Scientist: The target is a bacterial SnoaL-like domain-containing protein, with this sequence: MPRVTRERLQEFEDFLASYNKCWYEKDLSELRKIHANDGDIIYFDNHKDCDSFDIDDHLKKVKHFFETGNIVNLLYENMIVYENNNSACIIVTLRYSDKPKPGVRSTYYLEKEEMSWRIRHIHYSFDPNED

The starting antibody Fv, numbered sequentially along each chain, is: VH: EVQLQQSGPELVKPGASVKMSCKASGYTFTRFFMHWVKQKPGQGLEWIGYIRPSTGSAKYNEKFKGKATLTSDKSSSTAYMELSSLTSEDSAVYYCARGVVIVYWGQGTLVTVSA VL: DIVMTQSPATLSVTPGDRVSLSCRASQSVSNFVHWYRQKSHESPRLLIKYVNRLESGIPSRFSGSGSGSDFTLSINSVEPEDVGVYYCQNDMGKTTTFGSGTKLEIK

The predicted pose of the binder on its target:
Amino acid sequence: MPRVTRERLQEFEDFLASYNKCWYEKDLSELRKIHANDGDIIYFDNHKDCDSFDIDDHLKKVKHFFETGNIVNLLYENMIVYENNNSACIIVTLRYSDKPKPGVRSTYYLEKEEMSWRIRHIHYSFDPNED
Amino acid sequence: EVQLQQSGPELVKPGASVKMSCKASGYTFTRFFMHWVKQKPGQGLEWIGYIRPSTGSAKYNEKFKGKATLTSDKSSSTAYMELSSLTSEDSAVYYCARGVVIVYWGQGTLVTVSA
Amino acid sequence: DIVMTQSPATLSVTPGDRVSLSCRASQSVSNFVHWYRQKSHESPRLLIKYVNRLESGIPSRFSGSGSGSDFTLSINSVEPEDVGVYYCQNDMGKTTTFGSGTKLEIK
């Protein structure tokens, strides 16, 4: 069931790809800008003890990861988007490029600010049906 | 319909600068990257860099740092590239191209550097 | 700095031939590889994204395969309008790199 035109779907594919590039670039400033301006975000991670409830807390964890970890390239599959005038919900399977299973069932809730999409909420969970 | 309309051909002298434009229409300009790509006559494609119009942030191929400057103007939905200190090696067609996965390309701007 | 090497540099074929174009990365780029065709005097056109995902509006005679550092674009029955130069693109990481190109000609 296509809920959006090809152009609209491509817009959300590009959004997620650009978010992924912020990680490649280790660009905390761009990461901050792609989230809601007021910083009131909820991030539910697929790993234990990695949830965040505001942008400053989230970016501290990201900064630490940039200093100590390897950047992981992300692939997105089977995207579905629900959209109204001011918000969008992207539903997608996310896969780590060098360890693609188990997949990560992913939800991105976006709000429109100043003609741009901003992240309000992310929810990640490993697919329990994959090894 | 998505369109990227580039500025017309340029004939310039060595040592000069040139600034070319890429006007976007049919979509929300700030929601997509804009890449710039060089193609010398009869040769392949060479990535110059991209700009994020939403923030004005640009990233460059190391080869083009100091040569190319990428900017954009949200109010006119236009991306710009300026090439400085031109030499004959800068004679090429320059494309703008939209998106991380590039689907839409401008028609190209021919730059000829001649004494 | 990932180099994308394409072979052959030129391929001359007869309409109806099955052809394969090779693209090799100097190091692993996972599945972040896209393919373009550029016809004479035109801008490039996306054919395949992420190795094997056919772009909307591209004929099904085009397909892609590969992983890691070795990638292939296949045309199972070449048509005259397929003449042009084919480029692979690495899109992994901070920068992007186009391959050297394969020129496809009709005999």
């Amino acid at each position: 069931m296509p809920r959006v035109t090809r152009e609209r779907l491509q817009e959300f594919e590009d959004f997620l790809a650009s978010y992924n590039k912020c990680w490649y670039e280790k660009d905390l400033s761009e990461l901050r800008k792609i989230h809601a301006n007021d910083g009131d975000i909820i991030y539910f991670d697929n790993h234990k003890d990695c949830d965040s409830f505001d942008i400053d807390d989230h970016l501290k964890k990201v900064k630490h990861f940039f200093e100590t970890g390897n950047i992981v390239n992300l692939l997105y599959e089977n995207m579905i988007v629900y959209e109204n005038n001011n918000s969008a919900c992207i539903i997608v399977t996310l896969r780590y490029s060098d360890k693609p299973k188990p997949g990560v069932r992913s939800t991105y809730y976006l709000e429109k600010e100043e003609m741009s999409w901003r992240i309000r909420h992310i929810h990640y969970s490993f697919d329990p049906n994959e090894d | 319909e998505v369109q990227l309309q580039q500025s017309g051909p340029e004939l310039v002298k060595p040592g000069a600068s040139v600034k070319m434009s890429c006007k976007a229409s049919g979509y929300t300009f700030t929601r997509f990257f804009m890449h710039w790509v060089k193609q010398k006559p009869g040769q392949g494609l060479e990535w110059i860099g991209y700009i994020r119009p939403s923030t004005g942030s640009a990233k460059y191929n190391e080869k083009f740092k100091g040569k190319a400057t990428l900017t954009s103007d949200k109010s006119s939905s236009t991306a710009y590239m300026e090439l400085s200190s031109l030499t004959s090696e800068d004679s090429a067609v320059y494309y703008c191209a939209r998106g991380v996965v590039i689907v839409y390309w401008g028609q190209g701007t021919l730059v000829t550097v001649s004494a | 700095d990932i180099v994308m090497t394409q072979s052959p540099a030129t391929l001359s074929v007869t309409p109806g031939d099955r052809v394969s174009l090779s693209c090799r990365a100097s190091q692993s780029v996972s599945n972040f590889v896209h393919w373009y065709r550029q016809k004479s005097h035109e801008s490039p056109r996306l054919l395949i994204k992420y190795v094997n995902r056919l772009e909307s509006g591209i004929p099904s005679r085009f397909s892609g395969s590969g992983s890691g550092s070795d990638f292939t674009l296949s045309i199972n029955s070449v048509e005259p309008e397929d003449v042009g130069v084919y480029y692979c693109q690495n899109d992994m990481g901070k920068t992007t790199t186009f391959g050297s190109g394969t020129k496809l000609e009709i005999k």

Colleague: Every structure and effect here comes from comparing computational predictions, and none is measured.

Scientist: Should the design with VH p.Gly99Ile, in CDR-H3, bind the target worse than the starting sequence?

Colleague: Yes, it is predicted to bind worse. A bulky, branched side chain replaces a flexible glycine, but neither version has a reliable pose on the target, so contacts cannot explain the loss. The starting sequence remains the parent sequence.

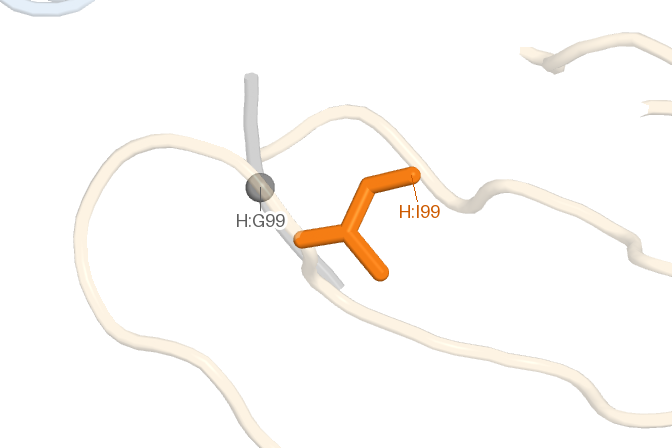
VH p.Gly99Ile, with the old binder laid onto the new pose; close-ups show old side chains in gray, new ones in orange and target residues in blue, though none is near enough here. Throughout, dashed lines are the polar contacts of just the one model drawn; the description keeps to bonds found in a majority of the models.

Scientist: Any binding penalty from VL p.Gly93Ile, in CDR-L3?

Colleague: Yes, a predicted penalty, so it is dropped. Isoleucine restricts the backbone more than glycine does, but the placement on the target is too uncertain to say whether that matters.

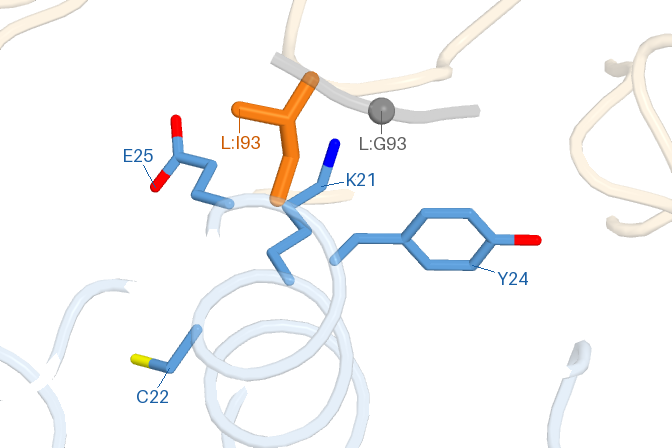
VL p.Gly93Ile, with the old binder laid onto the new pose, near target Lys21, Cys22, Tyr24 and Glu25.

Scientist: Does VL p.Lys94Ile, next door, leave binding unchanged?

Colleague: Yes, essentially unchanged in the prediction. Trading a positive charge for a hydrophobic side chain still gives no dependable pose, and the lysine stays.

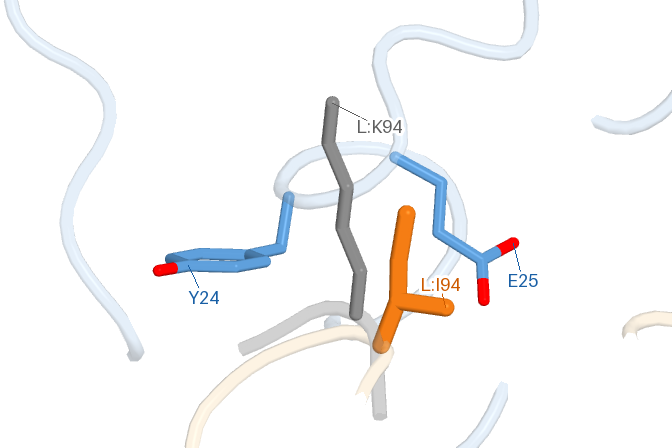
VL p.Lys94Ile with target Tyr24 and Glu25.

Scientist: Which better describes VL p.Gly93Phe: a stronger binder than the parent sequence, or a weaker one?

Colleague: A weaker one, as modelled. The aromatic ring fares like isoleucine, which may mean this position dislikes bulk, although there are no trustworthy contacts to check. Glycine is retained.

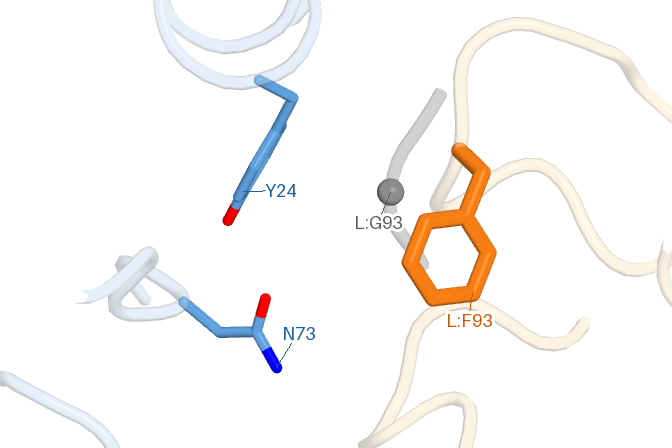
VL p.Gly93Phe with target Tyr24 and Asn73.

Scientist: How would binding shift with VH p.Arg52Trp, in CDR-H2?

Colleague: It would likely weaken. A flexible, charged side chain becomes a rigid aromatic one, but the docking remains unresolved and so does the cause. The parent sequence keeps its arginine.

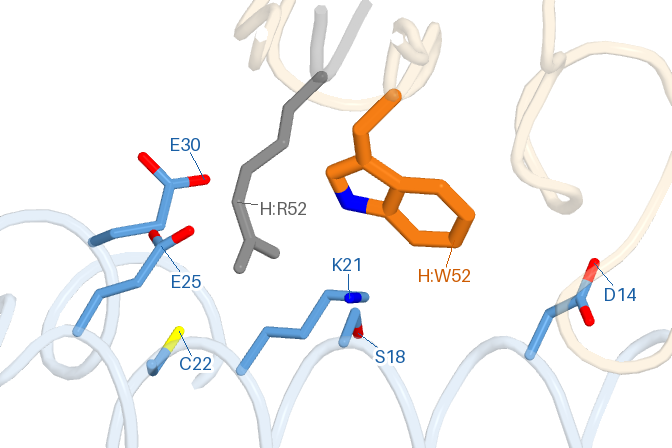
VH p.Arg52Trp with target Asp14, Ser18, Lys21, Cys22, Glu25 and Glu30.

Scientist: Should VH p.Phe33Ile/p.Ser54Asp bind worse than the parent sequence?

Colleague: No, it is predicted to bind far better, and a well-defined pose appears. VH Ile33, in CDR-H1, rests against target Lys21, a helix residue whose long hydrocarbon stem suits a nonpolar neighbor. VH Asp54, in CDR-H2, hydrogen-bonds to target Ser116 and forms a salt bridge with target Arg118, both on a strand. Either substitution could be responsible, or both. They go forward together in the new parent sequence.

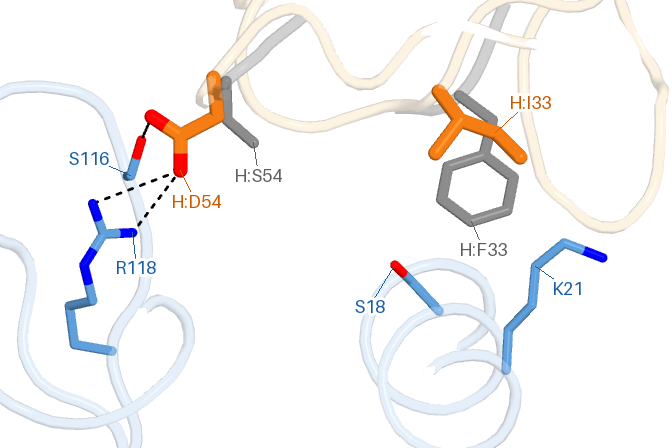
VH p.Phe33Ile/p.Ser54Asp with target Ser18, Lys21, Ser116 and Arg118.

Scientist: Does VH p.Thr55Ser carry a binding penalty?

Colleague: None; it brings a large predicted gain and joins the parent sequence. This CDR-H2 threonine hydrogen-bonds to target Glu30 and presses against both that residue and target Lys33. Serine keeps the hydrogen bond and the Lys33 contact, losing only the packing against Glu30. Removing the methyl branch may ease crowding against this helix, though the contacts hardly account for so large an effect.

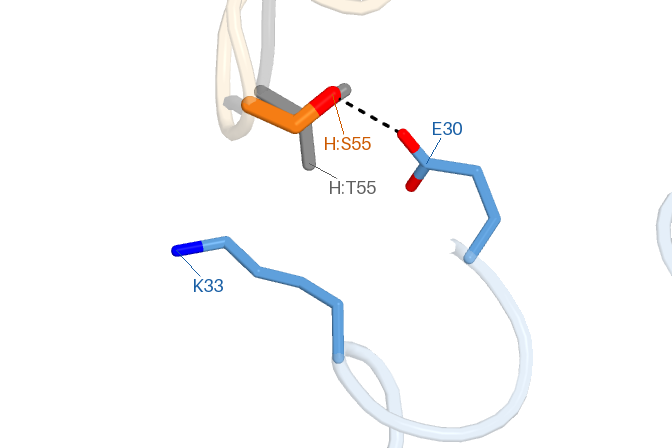
VH p.Thr55Ser with target Glu30 and Lys33.

Scientist: Is binding unchanged by VH p.Ser57Gly, further along that loop?

Colleague: Yes, the prediction is about the same. Serine and glycine both merely graze target Glu30, so the hydroxyl seems to contribute little in this setting. The serine stays.

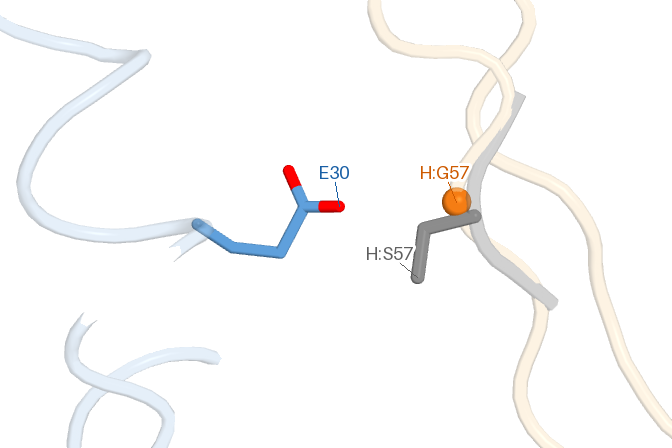
VH p.Ser57Gly with target Glu30.

Scientist: Is the design with VH p.Thr28Met/VL p.Ser30Gly a stronger binder or a weaker one?

Colleague: A weaker one, by prediction. In CDR-H1, methionine lies against target Met115 just as threonine does, gaining no new partner. In CDR-L1, glycine gives up most of the serine's contact with target Asn73. That loss could matter, but the effects of the substitutions cannot be separated, and neither is kept.

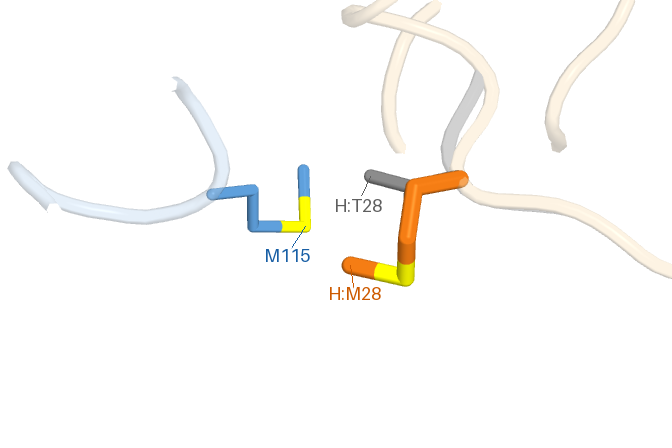
VH p.Thr28Met with target Met115.

Scientist: What would VL p.Asn31Asp do to binding?

Colleague: It would probably weaken it, so the asparagine stays. Both versions of this CDR-L1 residue sit against target Leu75, and a charged carboxylate is plausibly a poorer neighbor for leucine than a neutral amide. VH Ile33 also loses its contact with target Lys21, suggesting that the disturbance reaches the other chain.

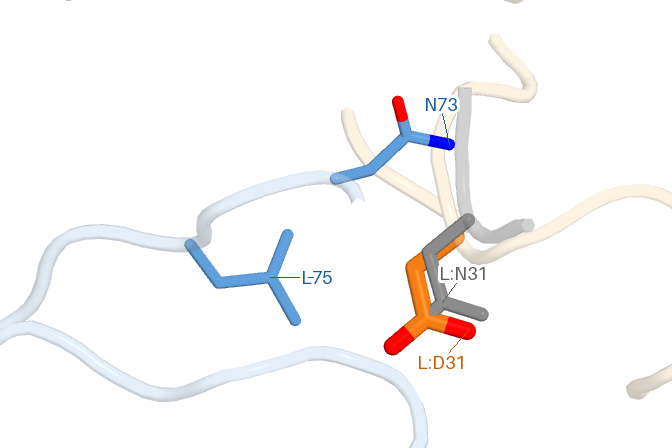
VL p.Asn31Asp with target Asn73 and Leu75.

Scientist: Should VL p.Phe32Asn, the next residue, bind worse than the parent sequence?

Colleague: No, it is expected to bind better, and it becomes the new parent sequence. The phenylalanine packs against target Tyr24 and Asn73, whereas asparagine only brushes them. Contacts alone don't explain the gain, but a smaller, polar residue may let the rest of the interface settle more comfortably.

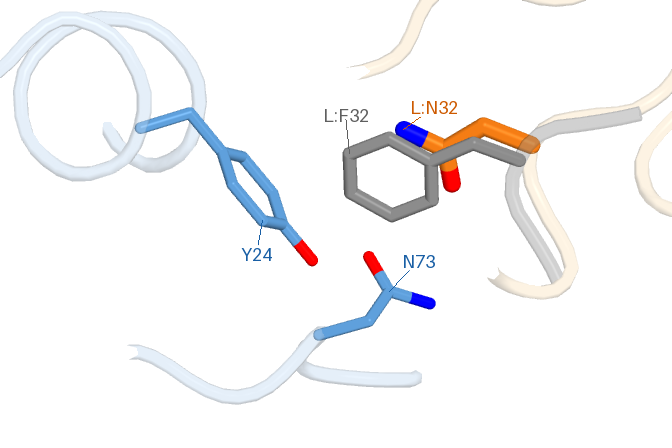
VL p.Phe32Asn with target Tyr24 and Asn73.

Scientist: Is there a binding penalty for VH p.Arg31Ser/p.Arg52Trp?

Colleague: Yes, a large one in the prediction. VH Arg31, in CDR-H1, forms a salt bridge with target Glu11, hydrogen-bonds to the backbone of target Met115 and leans on target Trp117. Serine keeps the Trp117 contact and bonds to that residue's backbone instead, but loses the salt bridge. At VH position 52, tryptophan lies against target Ser18, Cys22 and Glu30 but lacks the arginine's hydrogen bond to Ser18.

Elsewhere, VH Val100 loses its backbone hydrogen bond to target Asp14, and VL Ser30 leaves target Asn73. VH Thr28 picks up contacts with target Glu11, Ser116 and Trp117, apparently without compensating. Neither substitution can be blamed alone, and both arginines stay.

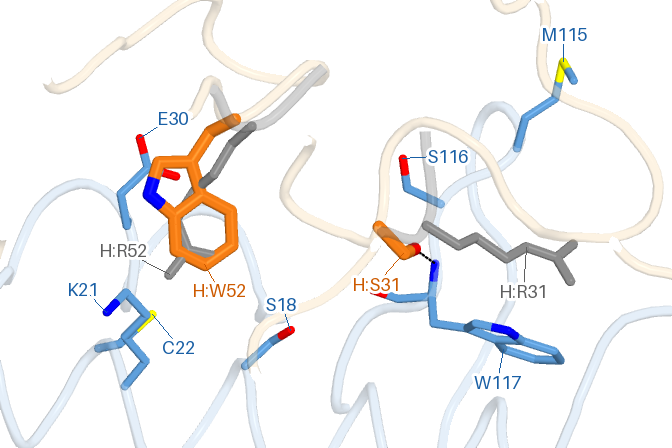
VH p.Arg31Ser/p.Arg52Trp with target Ser18, Cys22, Glu30, Met115, Ser116 and Trp117.

Scientist: Does VH p.Arg31Trp leave binding as it is?

Colleague: No, predicted binding goes down. Tryptophan preserves the hydrogen bond to the target's Met115 backbone and packs against target Arg8, Glu11 and Trp117. It also removes a positive charge that sits close to target Arg8 and Lys112. But like serine, it cannot form the salt bridge with Glu11, which suggests that this pairing outweighs the nearby repulsion. Arginine is retained.

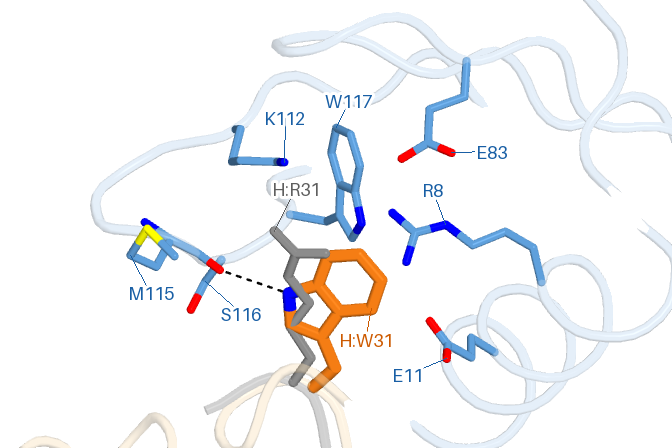
VH p.Arg31Trp with target Arg8, Glu11, Lys112, Met115 and Trp117.

Scientist: Would you call VL p.Met92Gly, in CDR-L3, a stronger binder or a weaker one?

Colleague: Neither; it is modelled as roughly equivalent. The methionine has no consistent contact with the target, and glycine just skims target Tyr24 and Asn73. VL Asp91 gains a backbone hydrogen bond to Tyr24 while VL Lys94 loses contact with target Glu25, and these may cancel. The parent sequence is unchanged.

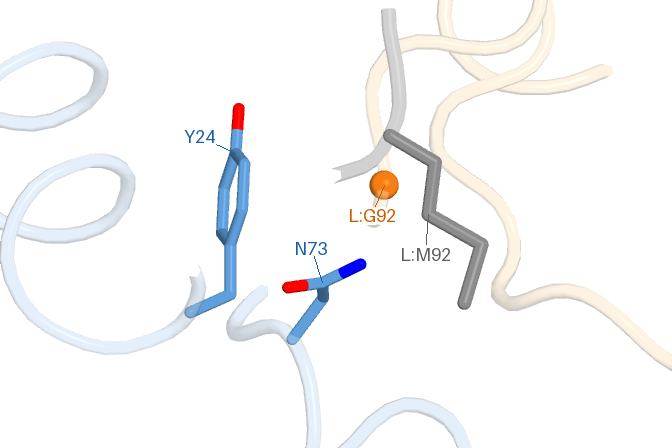
VL p.Met92Gly with target Tyr24 and Asn73.

Scientist: How would binding move with VH p.Thr30Ala, in CDR-H1?

Colleague: It would probably not shift. Threonine hydrogen-bonds to target Ser116, while alanine has no hydroxyl and scarcely reaches it. That bond appears dispensable, perhaps because VH Asp54 also engages Ser116 in the parent sequence. With nothing gained, threonine stays.

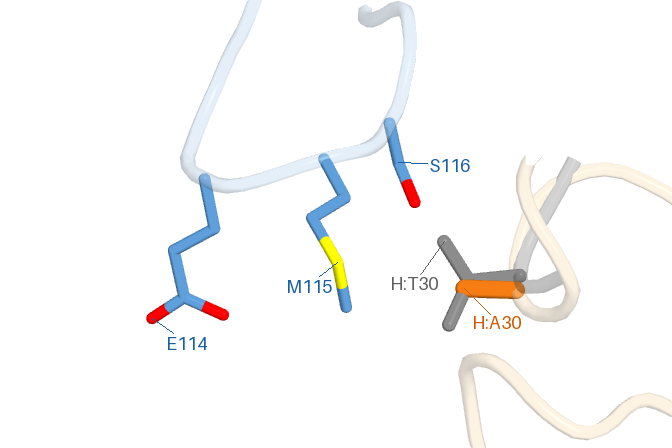
VH p.Thr30Ala with target Glu114, Met115 and Ser116.

Scientist: Should VH p.Ser55Gly bind worse than the parent sequence?

Colleague: No, about the same in the prediction, and serine is kept. Glycine loses the hydrogen bond to target Glu30 and most of the contact with target Lys33, but VH Ser57 now bonds to Glu30 in its place. Since glycine matches serine, and serine outdoes threonine, being small and unbranched seems to matter more here than carrying a hydroxyl.

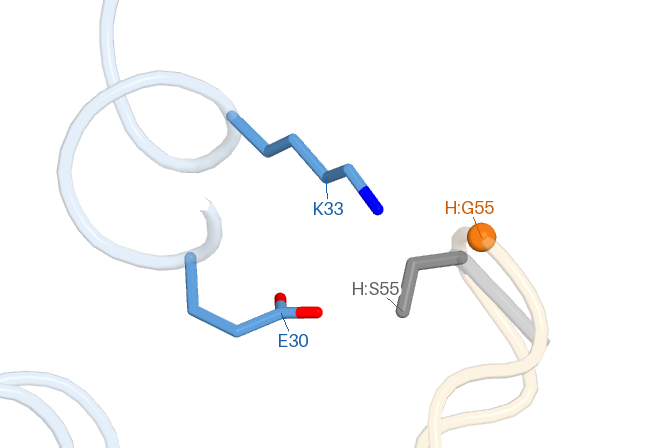
VH p.Ser55Gly with target Glu30 and Lys33.

Scientist: Any penalty from VH p.Tyr50Met/p.Gly99Arg?

Colleague: Yes, a large predicted penalty, and the pose becomes unreliable. In the parent sequence, VH Tyr50 of CDR-H2 lies against target Lys21 and Glu25 and hydrogen-bonds to Glu25, while VH Gly99 lightly touches target Asp14. Methionine lacks the tyrosine's ring and hydroxyl, and arginine may be too large for the glycine's place, despite the acid nearby. Either could be at fault, and neither is carried forward.

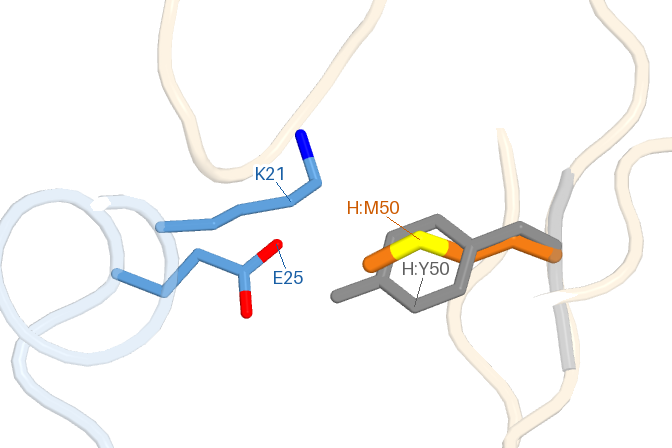
VH p.Tyr50Met, with the variant laid onto the earlier design's pose, beside target Lys21 and Glu25.

Scientist: Which design comes out best overall?

Colleague: The one carrying VH p.Phe33Ile/p.Ser54Asp/p.Thr55Ser and VL p.Phe32Asn. It is predicted to bind far better than the starting sequence, with a confidently modelled interface. Its sequence is: VH: EVQLQQSGPELVKPGASVKMSCKASGYTFTRFIMHWVKQKPGQGLEWIGYIRPDSGSAKYNEKFKGKATLTSDKSSSTAYMELSSLTSEDSAVYYCARGVVIVYWGQGTLVTVSA VL: DIVMTQSPATLSVTPGDRVSLSCRASQSVSNNVHWYRQKSHESPRLLIKYVNRLESGIPSRFSGSGSGSDFTLSINSVEPEDVGVYYCQNDMGKTTTFGSGTKLEIK

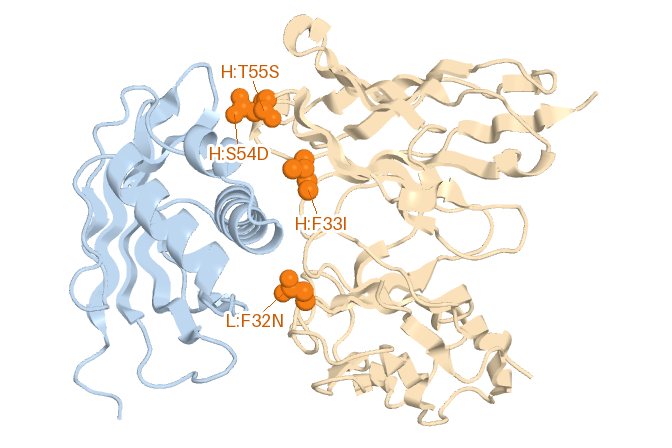
The whole final complex, with the target in pale blue, the binder in pale orange and the side chains that differ from the start as orange spheres.

Scientist: So what does this target want from a binder?

Colleague: The predictions favor a nonpolar surface around the stem of target Lys21, supplied by VH Ile33, Tyr50 and Val100, with VL Asp91 meeting its charge. VH Tyr50 also donates a hydrogen bond to target Glu25, and VH Arg52 bonds to target Ser18. Around these sit complementary charges: VH Arg31 for target Glu11, VH Asp54 for target Arg118, VH Lys59 for target Asp27 and VL Lys49 for target Glu13. Of those pairings, only the Arg31 one is probed by a single substitution.

They also favor a small, unbranched residue at VH position 55, and asparagine over phenylalanine at VL position 32. VH positions 30 and 57 and VL position 92 tolerate smaller side chains. They argue against a negative charge beside target Leu75, against giving up VH Arg31 or Arg52 and, more tentatively, against replacing VH Tyr50 or adding bulk at VH Gly99 or VL Gly93. On this surface, matched charges and a comfortable fit appear to count for more than extra hydrophobic contact.